Side-chain changes in an antibody Fv against a Psychrobacter glutaredoxin-like domain

The target, a glutaredoxin-like domain (DUF836): MTDITTTRQLIMQQAQLKLDSDNAEKTWFLLGTVGCHLCDEAENTLRLFSSVTATAIEKVDIADFDEDFMMQFATIIPVVLTPTQQINHPFSVVDLMAWQ

The starting Fv: VH: QVQLVQSGAEVKKPGSSVKVSCKASGYTSTKFSIHWVRQAPGQGLEWMGIIRIKDGKTYYNQRFKGRVTITADESTSTAYMELSSLRSEDTAVYYCARMKGSNFALAYWGQGTLVTVSS VL: DIVMTQTPLSLSVTPGQPASISCRSSQSLLLRNGYTFLHWYLQKPGQSPQLLIYKGSDRASGVPDRFSGSGSGTDFTLKISRVEAEDVGVYYCMQMLEKPRTFGQGTKLEIK

Backbone model:
């Protein structure tokens, strides 16, 4: 099983981010893809969480990655990757607050 | 548009080997994988294996253990499937295919390569 | 390996009549996120397989709405509400939940 640090590094390498280098390590990533209704719901939950906590949130489209990465996450998206934790759907704002 | 173009039909003798190519075009990334699927005459589809173009990582169906080798040339976006120690039951159409990320299914297929093994 | 079993293996249909093809997997393809990695293909005579239905029920681009997919867990159905001459070919279900990827045996559809 690939650890969170390795997965986050892969995301940051692939994303060509708007993120500056200072914020990248603290950003929470929402893994999903286009046409994923649960991912849309999760985004709403994360935006509410971010509005309260000021946590930086960045959407990651797993379709931008190779097939192994895509299929690893396709079975469990939507997924939140914090700097230290993977949080799988379902999750609420309360659940996200517990992982700050 | 994504296209997969395969090499032409081959006639081979038993005991020899065949190498089929599959060239991908229509996008700018090598972040894809190529699947190989065969179909013997009058029979169904049989998945043979997969290669990740970027680094050549493979997974083979155990039914072909030791006889199939899948390779890739990242610079030309081309995958190759080599089948050795050919037998008459290896006569089949060999397809390459690629997943479309938005649907998680093999949506792109090559035209197929007929390999005939005859004495 | 996940075994995919199709029934019937052959189907002869009068034009305009409905058709139904079953596919059963040896283990559940349903995931907690609601995804089902079960896909349906049509292979017309002399052609490569073409994707019809993905994730159990979603029609691929350009596929007529007379094709529908349904089912969950281990039992899946492809339906054609009104069969047309262009629907002739062999239909395959396929799982992409795990490696090796596996197909059903195929269902040959003919017009009678």
């Amino acid at each position: 099983m690939t650890d969170i640090t390795t997965t986050r590094q892969l995301i940051m390498q692939q994303a060509q981010l708007k993120l500056d280098s200072d914020n990248a390590e603290k950003t929470w990533f929402l893994l999903g893809t286009v046409g994923c209704h649960l991912c849309d719901e999760a985004e709403n939950t994360l935006r509410l969480f971010s509005s309260v906590t000021a946590t930086a949130i960045e959407k990651v489209d797993i379709a931008d990655f190779d097939e192994d990465f895509m299929m690893q996450f396709a079975t469990i998206i939507p997924v939140v990757l914090t700097p230290t934790q993977q949080i799988n759907h379902p999750f609420s704002v309360v659940d996200l607050m517990a992982w700050q | 548009q994504v296209q997969l173009v395969q090499s032409g039909a081959e006639v081979k003798k038993p005991g020899s080997s065949v190498k089929v190519s599959c060239k991908a075009s229509g996008y700018t990334s090598t972040k894809f994988s190529i699947h190989w699927v065969r179909q013997a005459p009058g029979q169904g589809l049989e998945w043979m294996g997969i290669i990740r173009i970027k680094d050549g990582k493979t997974y083979y169906n155990q039914r072909f253990k030791g006889r199939v080798t899948i390779t890739a040339d990242e610079s030309t976006s081309t995958a190759y499937m080599e089948l050795s120690s050919l037998r008459s039951e290896d006569t089949a159409v060999y397809y390459c295919a690629r997943m479309k990320g938005s649907n998680f299914a093999l949506a792109y297929w090559g035209q197929g390569t007929l390999v005939t093994v005859s004495s | 390996d996940i075994v995919m079993t199709q029934t019937p293996l052959s189907l002869s249909v009068t034009p305009g009549q409905p058709a139904s093809i079953s596919c059963r997997s040896s283990q559940s393809l349903l995931l907690r996120n609601g995804y089902t990695f079960l896909h349906w293909y049509l292979q017309k005579p002399g052609q490569s397989p073409q994707l019809l239905i993905y994730k159990g029920s979603d029609r691929a681009s350009g596929v007529p709405d007379r094709f529908s997919g349904s089912g969950s867990g281990t039992d899946f159905t492809l339906k054609i509400s009104r069969v047309e001459a262009e629907d002739v070919g062999v239909y395959y279900c396929m799982q992409m939940l795990e490696k090796p990827r596996t197909f059903g045996q195929g269902t040959k559809l003919e017009i009678k």

The site spans target residues I62 to I77, plus T33, V34, G35 and L38. Its helices and loops offer an acidic stretch (D64, D66, E67, D68) and nonpolar side chains such as I62, M70, M71, A74 and I77. Every structure and outcome here is computed, and none rests on measurement.

Binder residues carry H: (heavy) or L: (light) and are numbered sequentially along each chain; target residues have no prefix. Each variant is made from, and compared with, the best design so far, called the reference.

1. Q: The starting Fv has no reliable placement on the target, so the partners of L:F37 in CDR-L1 are unknown. What does L:F37E do? A: Computed binding goes down, and the placement stays uncertain. Trading an aromatic ring for a negative charge may suit this acidic site poorly.

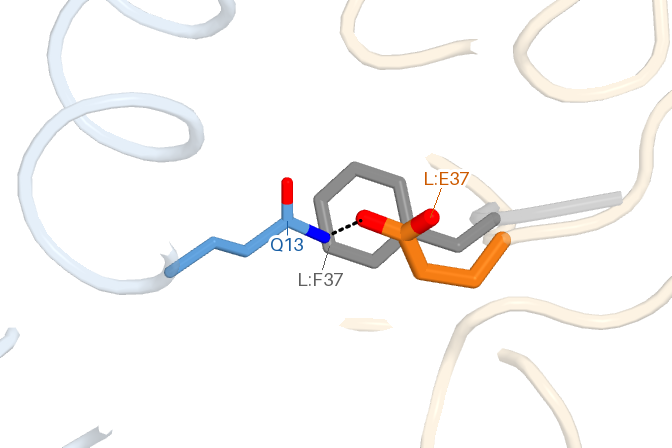
L:F37E near target Q13, with the old binder laid onto the new pose, the old side chain gray, the new one orange and the target blue. These views use one predicted model apiece and draw its polar contacts as dashes; the description keeps to bonds found in a majority of the models.

2. Q: H:S33 in CDR-H1 likewise has no assignable partners. How does H:S33A fare? A: The variant is less likely to bind, by the model. The serine hydroxyl may be useful, but there is no dependable pose to show how.

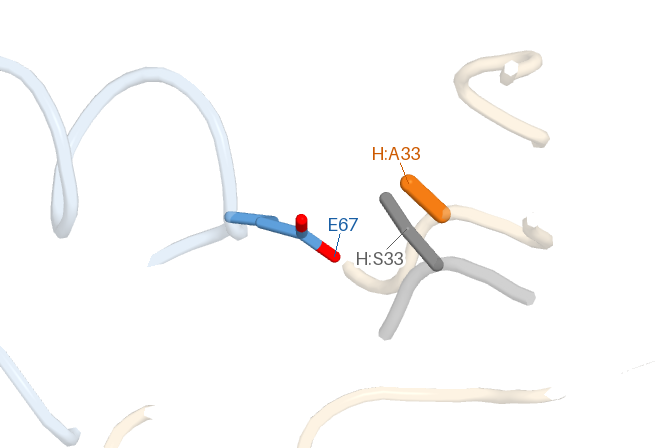
H:S33A with target E67.

3. Q: Next door, the contacts of H:F32 are also unknown. What follows from H:F32L? A: Computed binding goes up, and this variant becomes the reference. The leucine makes no lasting contact with the target, so any benefit is probably indirect, perhaps through the shape of CDR-H1.

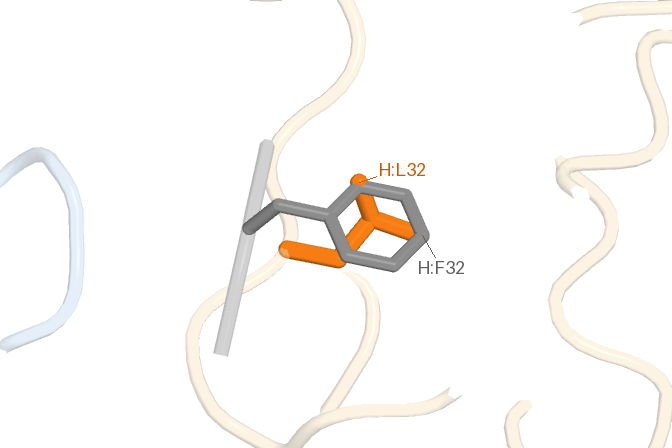
H:F32L, with no target residue near enough to draw.

4. Q: In the reference, H:S33 rests against E67. What happens with H:S33H? A: Computed binding falls, and the Fv loses its clear placement. Since alanine also fares worse, the position may need a side chain that is both small and polar.

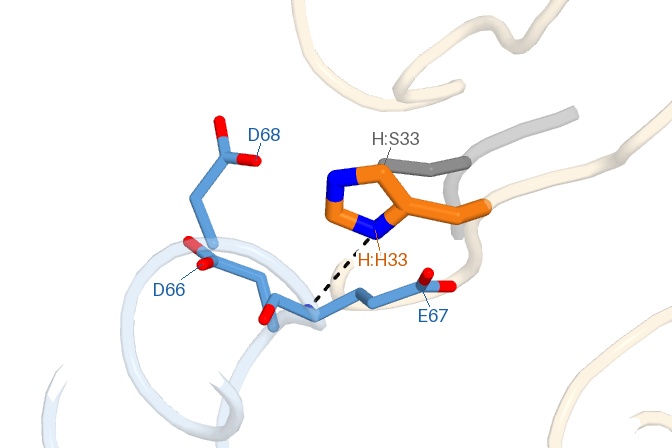
H:S33H with target D66, E67 and D68.

5. Q: H:K31 in CDR-H1 lies along D64, F65 and D66 and hydrogen-bonds to the D64 backbone. What is the effect of H:K31N? A: By the model, binding becomes far less likely. No trustworthy pose remains. Asparagine is shorter and neutral, which suggests that lysine's reach and charge matter beside these aspartates.

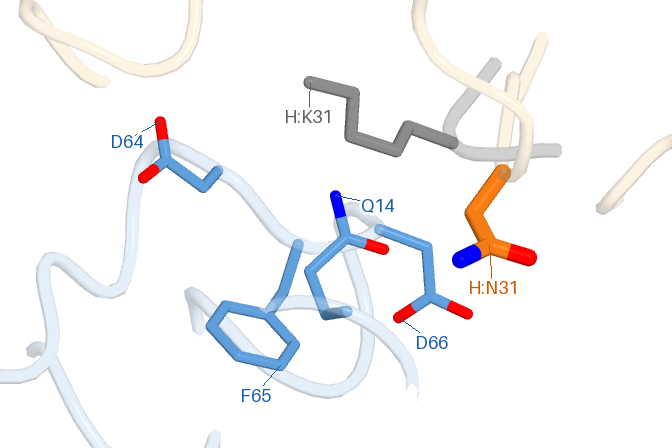
H:K31N with target Q14, D64, F65 and D66.

6. Q: H:F104 in CDR-H3 sits against T33, I62, M70 and A74. How does H:F104V compare? A: Computed binding drops sharply, leaving the pose unresolved. Valine is still hydrophobic, but is probably too small to cover this largely nonpolar patch.

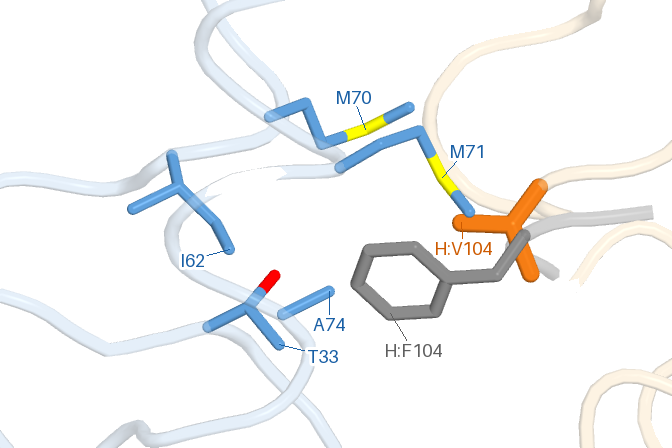
H:F104V with target T33, I62, M70, M71 and A74.

7. Q: H:I50 in CDR-H2 only grazes E67. What comes of H:I50Y? A: Computed binding is about level, so the reference keeps isoleucine. The tyrosine hydrogen-bonds to D68, and H:F104 gains contact with M71. The new bond may do no more than repay the cost of displacing water from the aspartate.

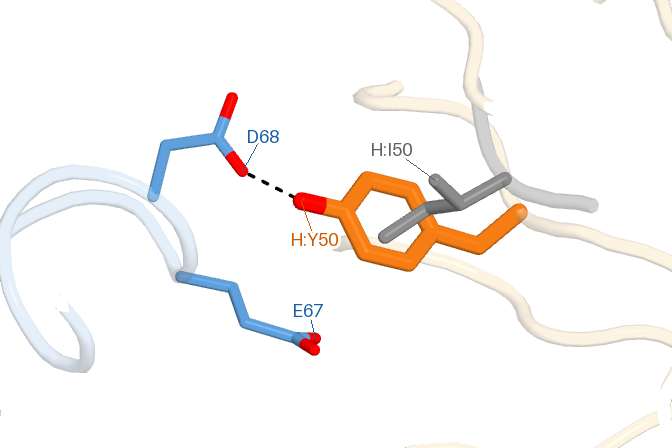
H:I50Y with target E67 and D68.

8. Q: H:R52 in CDR-H2 leans on D66 and forms salt bridges with D66 and D68. What does H:R52V do? A: Computed binding goes down. The variant cannot be placed with confidence, plausibly because a short, uncharged side chain replaces neither bridge.

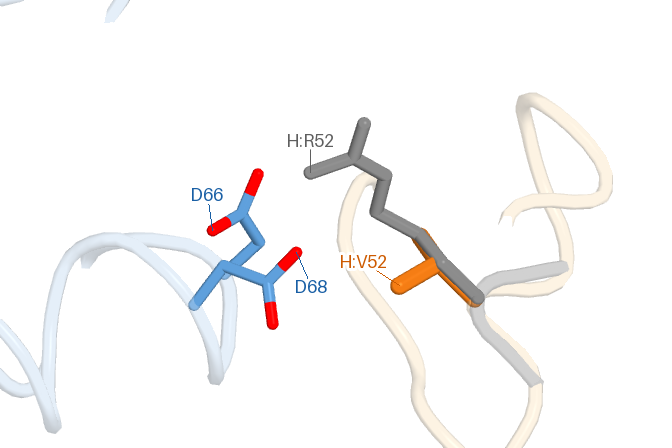
H:R52V with target D66 and D68, the variant laid onto the earlier design's pose.

9. Q: L:Y35 in CDR-L1 touches C36 and I77. How does L:Y35I fare? A: The model makes this variant more likely to bind, and it becomes the reference. Isoleucine keeps both partners. L:R32 gains a hydrogen bond to target H89, while L:N33 meets I77 and bonds backbone to backbone with target H37. Three contacts lapse: H:M99 with M71, H:F104 with A74 and L:F37 with T75. The smaller side chain may let its loop settle closer to the target.

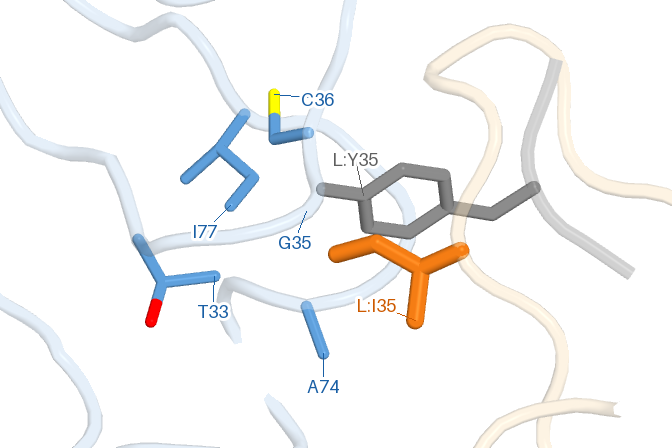
L:Y35I with target T33, G35, C36, A74 and I77.

10. Q: L:N33 in CDR-L1 contacts C36 and I77, shares that backbone bond with target H37, and hydrogen-bonds to the backbones of A74 and I77. What follows from L:N33D? A: Computed binding goes down steeply, and the pose becomes unreliable. Aspartate has nearly the same shape, but its charged side chain cannot donate hydrogen bonds, probably a poor match for backbone carbonyls.

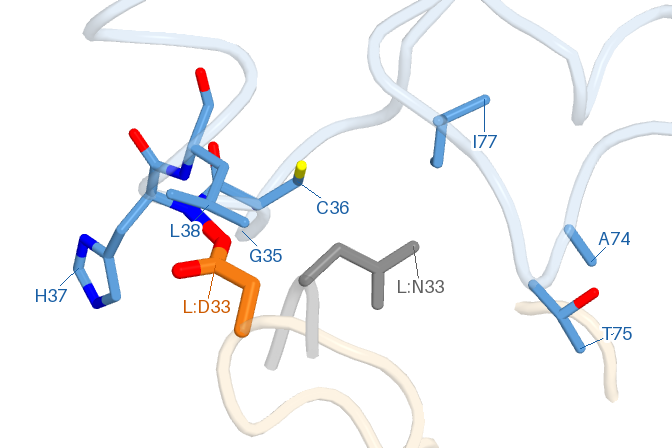
L:N33D with target residues including C36, H37, A74 and I77.

11. Q: From the same asparagine, with its bonds to target H37, A74 and I77, what does L:N33Y do? A: This variant is less likely to bind, by the model. Tyrosine lies against C36, L38, A74 and I77 and keeps bonds to H37 and A74, but not to I77. L:R32 trades its bond with H89 for one to the I76 backbone, and L:I35 loses I77. The added bulk apparently fails to make up for asparagine's fit.

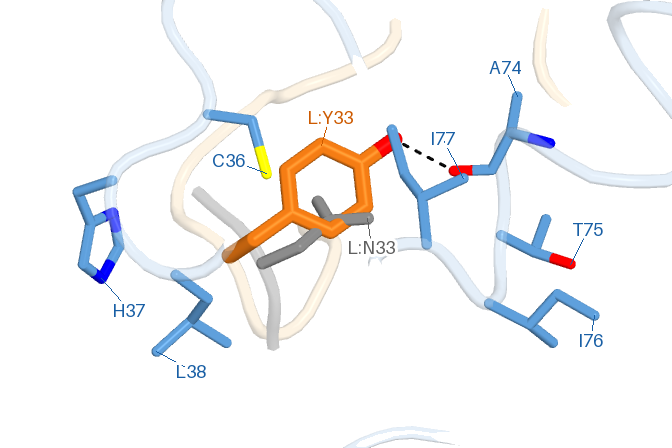
L:N33Y with target residues including C36, L38, A74 and I77.

12. Q: And what of L:N33V, again replacing the asparagine beside C36 and I77? A: The fall in computed binding is large, and no clear pose emerges. Valine, like aspartate, lacks the side-chain hydrogen-bond donor that asparagine and tyrosine have, which may explain why these two changes cost most here.

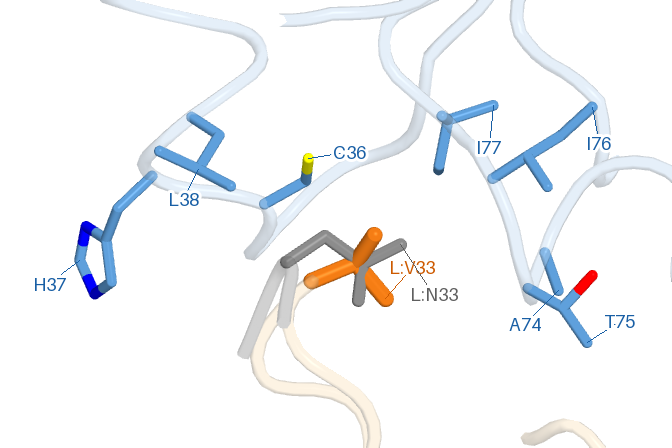
L:N33V with target residues including C36, H37, A74 and I77.

13. Q: H:K31 now lies against D64, F65 and D66. How does H:K31H compare? A: Computed binding declines. Histidine touches only D66, and L:R32 loses a bond to the backbone of target H89. As with asparagine, a shorter, mostly neutral side chain seems ill suited to the acidic stretch.

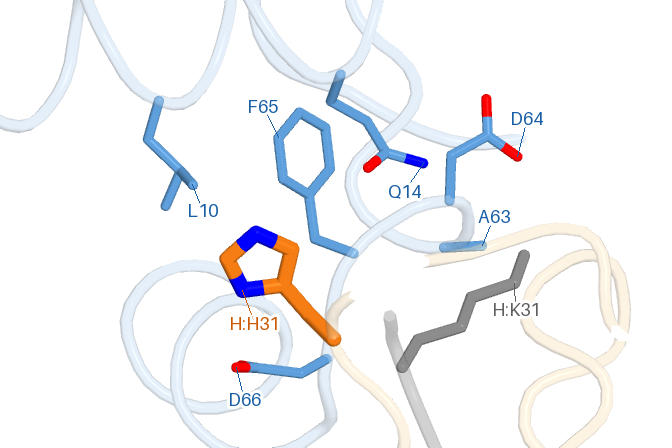
H:K31H with target residues including A63, D64, F65 and D66.

14. Q: L:L31 in CDR-L1 rests on T75. What is the effect of L:L31A? A: Computed binding rises, making this the reference. Alanine still touches T75, and H:F104 regains A74. L:N33 gains contact with T75 and a bond to its backbone, but gives up its packing against I77 and its bond with target H37. L:R32 loses its bond to H89. Trimming the leucine may let the loop shift toward T75.

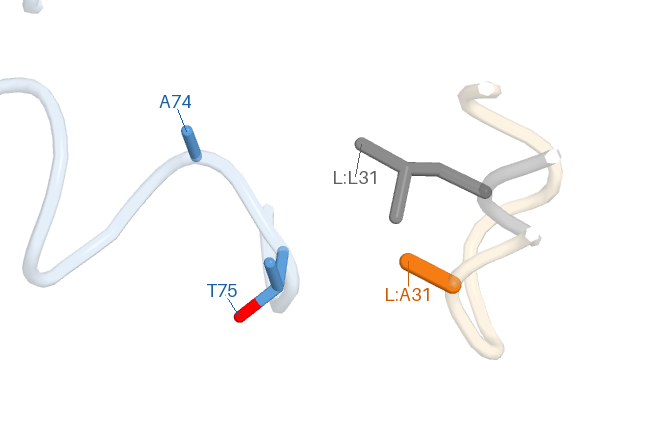
L:L31A with target A74 and T75.

15. Q: H:S102 in CDR-H3 touches T33. What comes of H:S102K? A: By the model, binding is about as likely as before, and serine stays. Lysine forms salt bridges with D61 and D64. CDR-L1 regains contacts with target C36, H37 and H89, while L:N33 leaves T75 and H:R52 no longer leans on D66. The gains and losses may simply cancel.

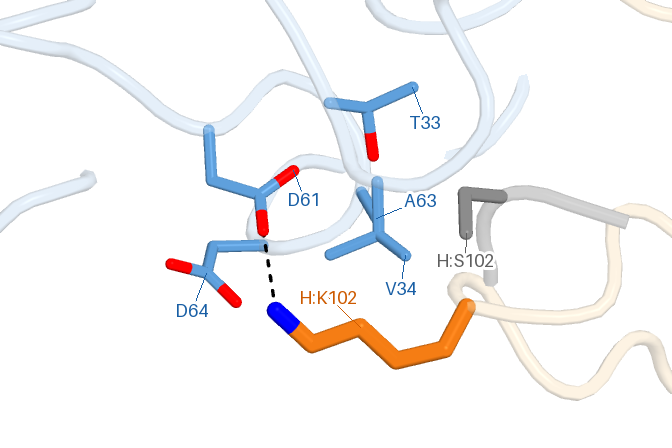
H:S102K with target T33, V34, D61, A63 and D64.

16. Q: H:M99 in CDR-H3 sits against E67, M70 and M71. What happens with H:M99K? A: Computed binding goes down. Lysine keeps E67 and M70 and bonds to the A63 and F65 backbones, but loses M71. H:F104 swaps A74 for A63, H:K57 settles against D68, H:K31 loses D64, and L:N33 loses its T75 bond. Placing a charge beside the target's methionines may cost more than the new bonds return.

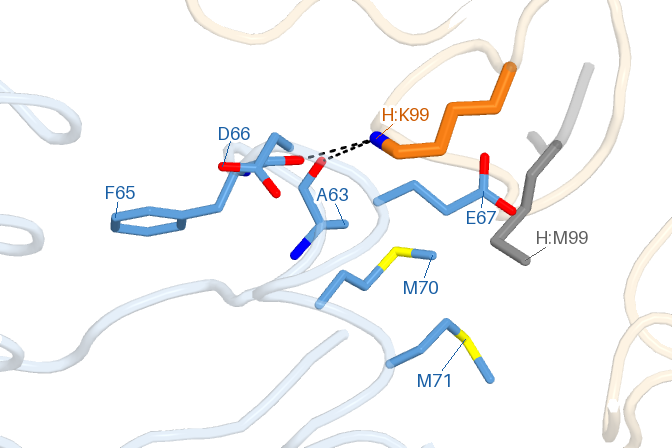
H:M99K with target A63, F65, D66, E67, M70 and M71.

The best design overall carries H:F32L, L:Y35I and L:L31A: VH: QVQLVQSGAEVKKPGSSVKVSCKASGYTSTKLSIHWVRQAPGQGLEWMGIIRIKDGKTYYNQRFKGRVTITADESTSTAYMELSSLRSEDTAVYYCARMKGSNFALAYWGQGTLVTVSS VL: DIVMTQTPLSLSVTPGQPASISCRSSQSLLARNGITFLHWYLQKPGQSPQLLIYKGSDRASGVPDRFSGSGSGTDFTLKISRVEAEDVGVYYCMQMLEKPRTFGQGTKLEIK

By the model, it is far more likely to bind than the start, though its predicted interface is only moderately confident.

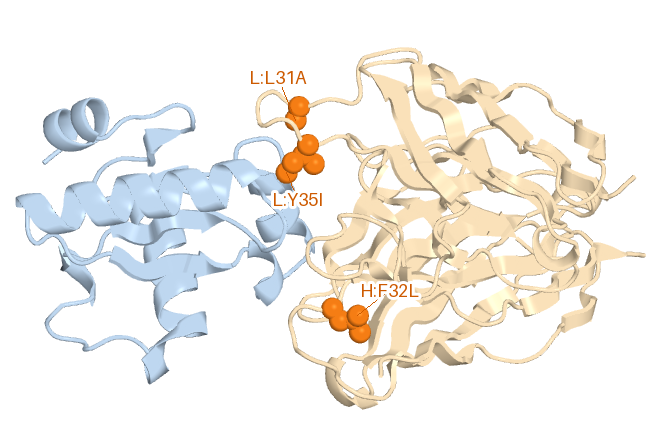
The whole final complex, with the target pale blue, the binder pale orange and the side chains that differ from the start as orange spheres.

The predictions favor positive side chains around the acidic stretch. H:K31 lies along D64 to D66, H:R52 bridges D66 and D68, H:K57 and L:K99 pair with D68, and L:R101 pairs with E67. That glutamate also meets H:H35 and the small, polar H:S33.

Over the nonpolar patch around M70, M71 and A74, they favor large hydrophobic residues: H:M99, H:F104 and L:F37. Along A74 to I77, they favor asparagine at L:N33 for backbone hydrogen bonds, flanked by the more compact L:A31 and L:I35. H:L32 is preferred to phenylalanine despite having no steady target contact.

The predictions argue against shrinking H:F104, removing the charge of H:K31 or H:R52, replacing L:N33 or H:S33, or putting a charge at H:M99 or L:F37. An extra hydrogen bond or salt bridge does not by itself ensure higher computed binding.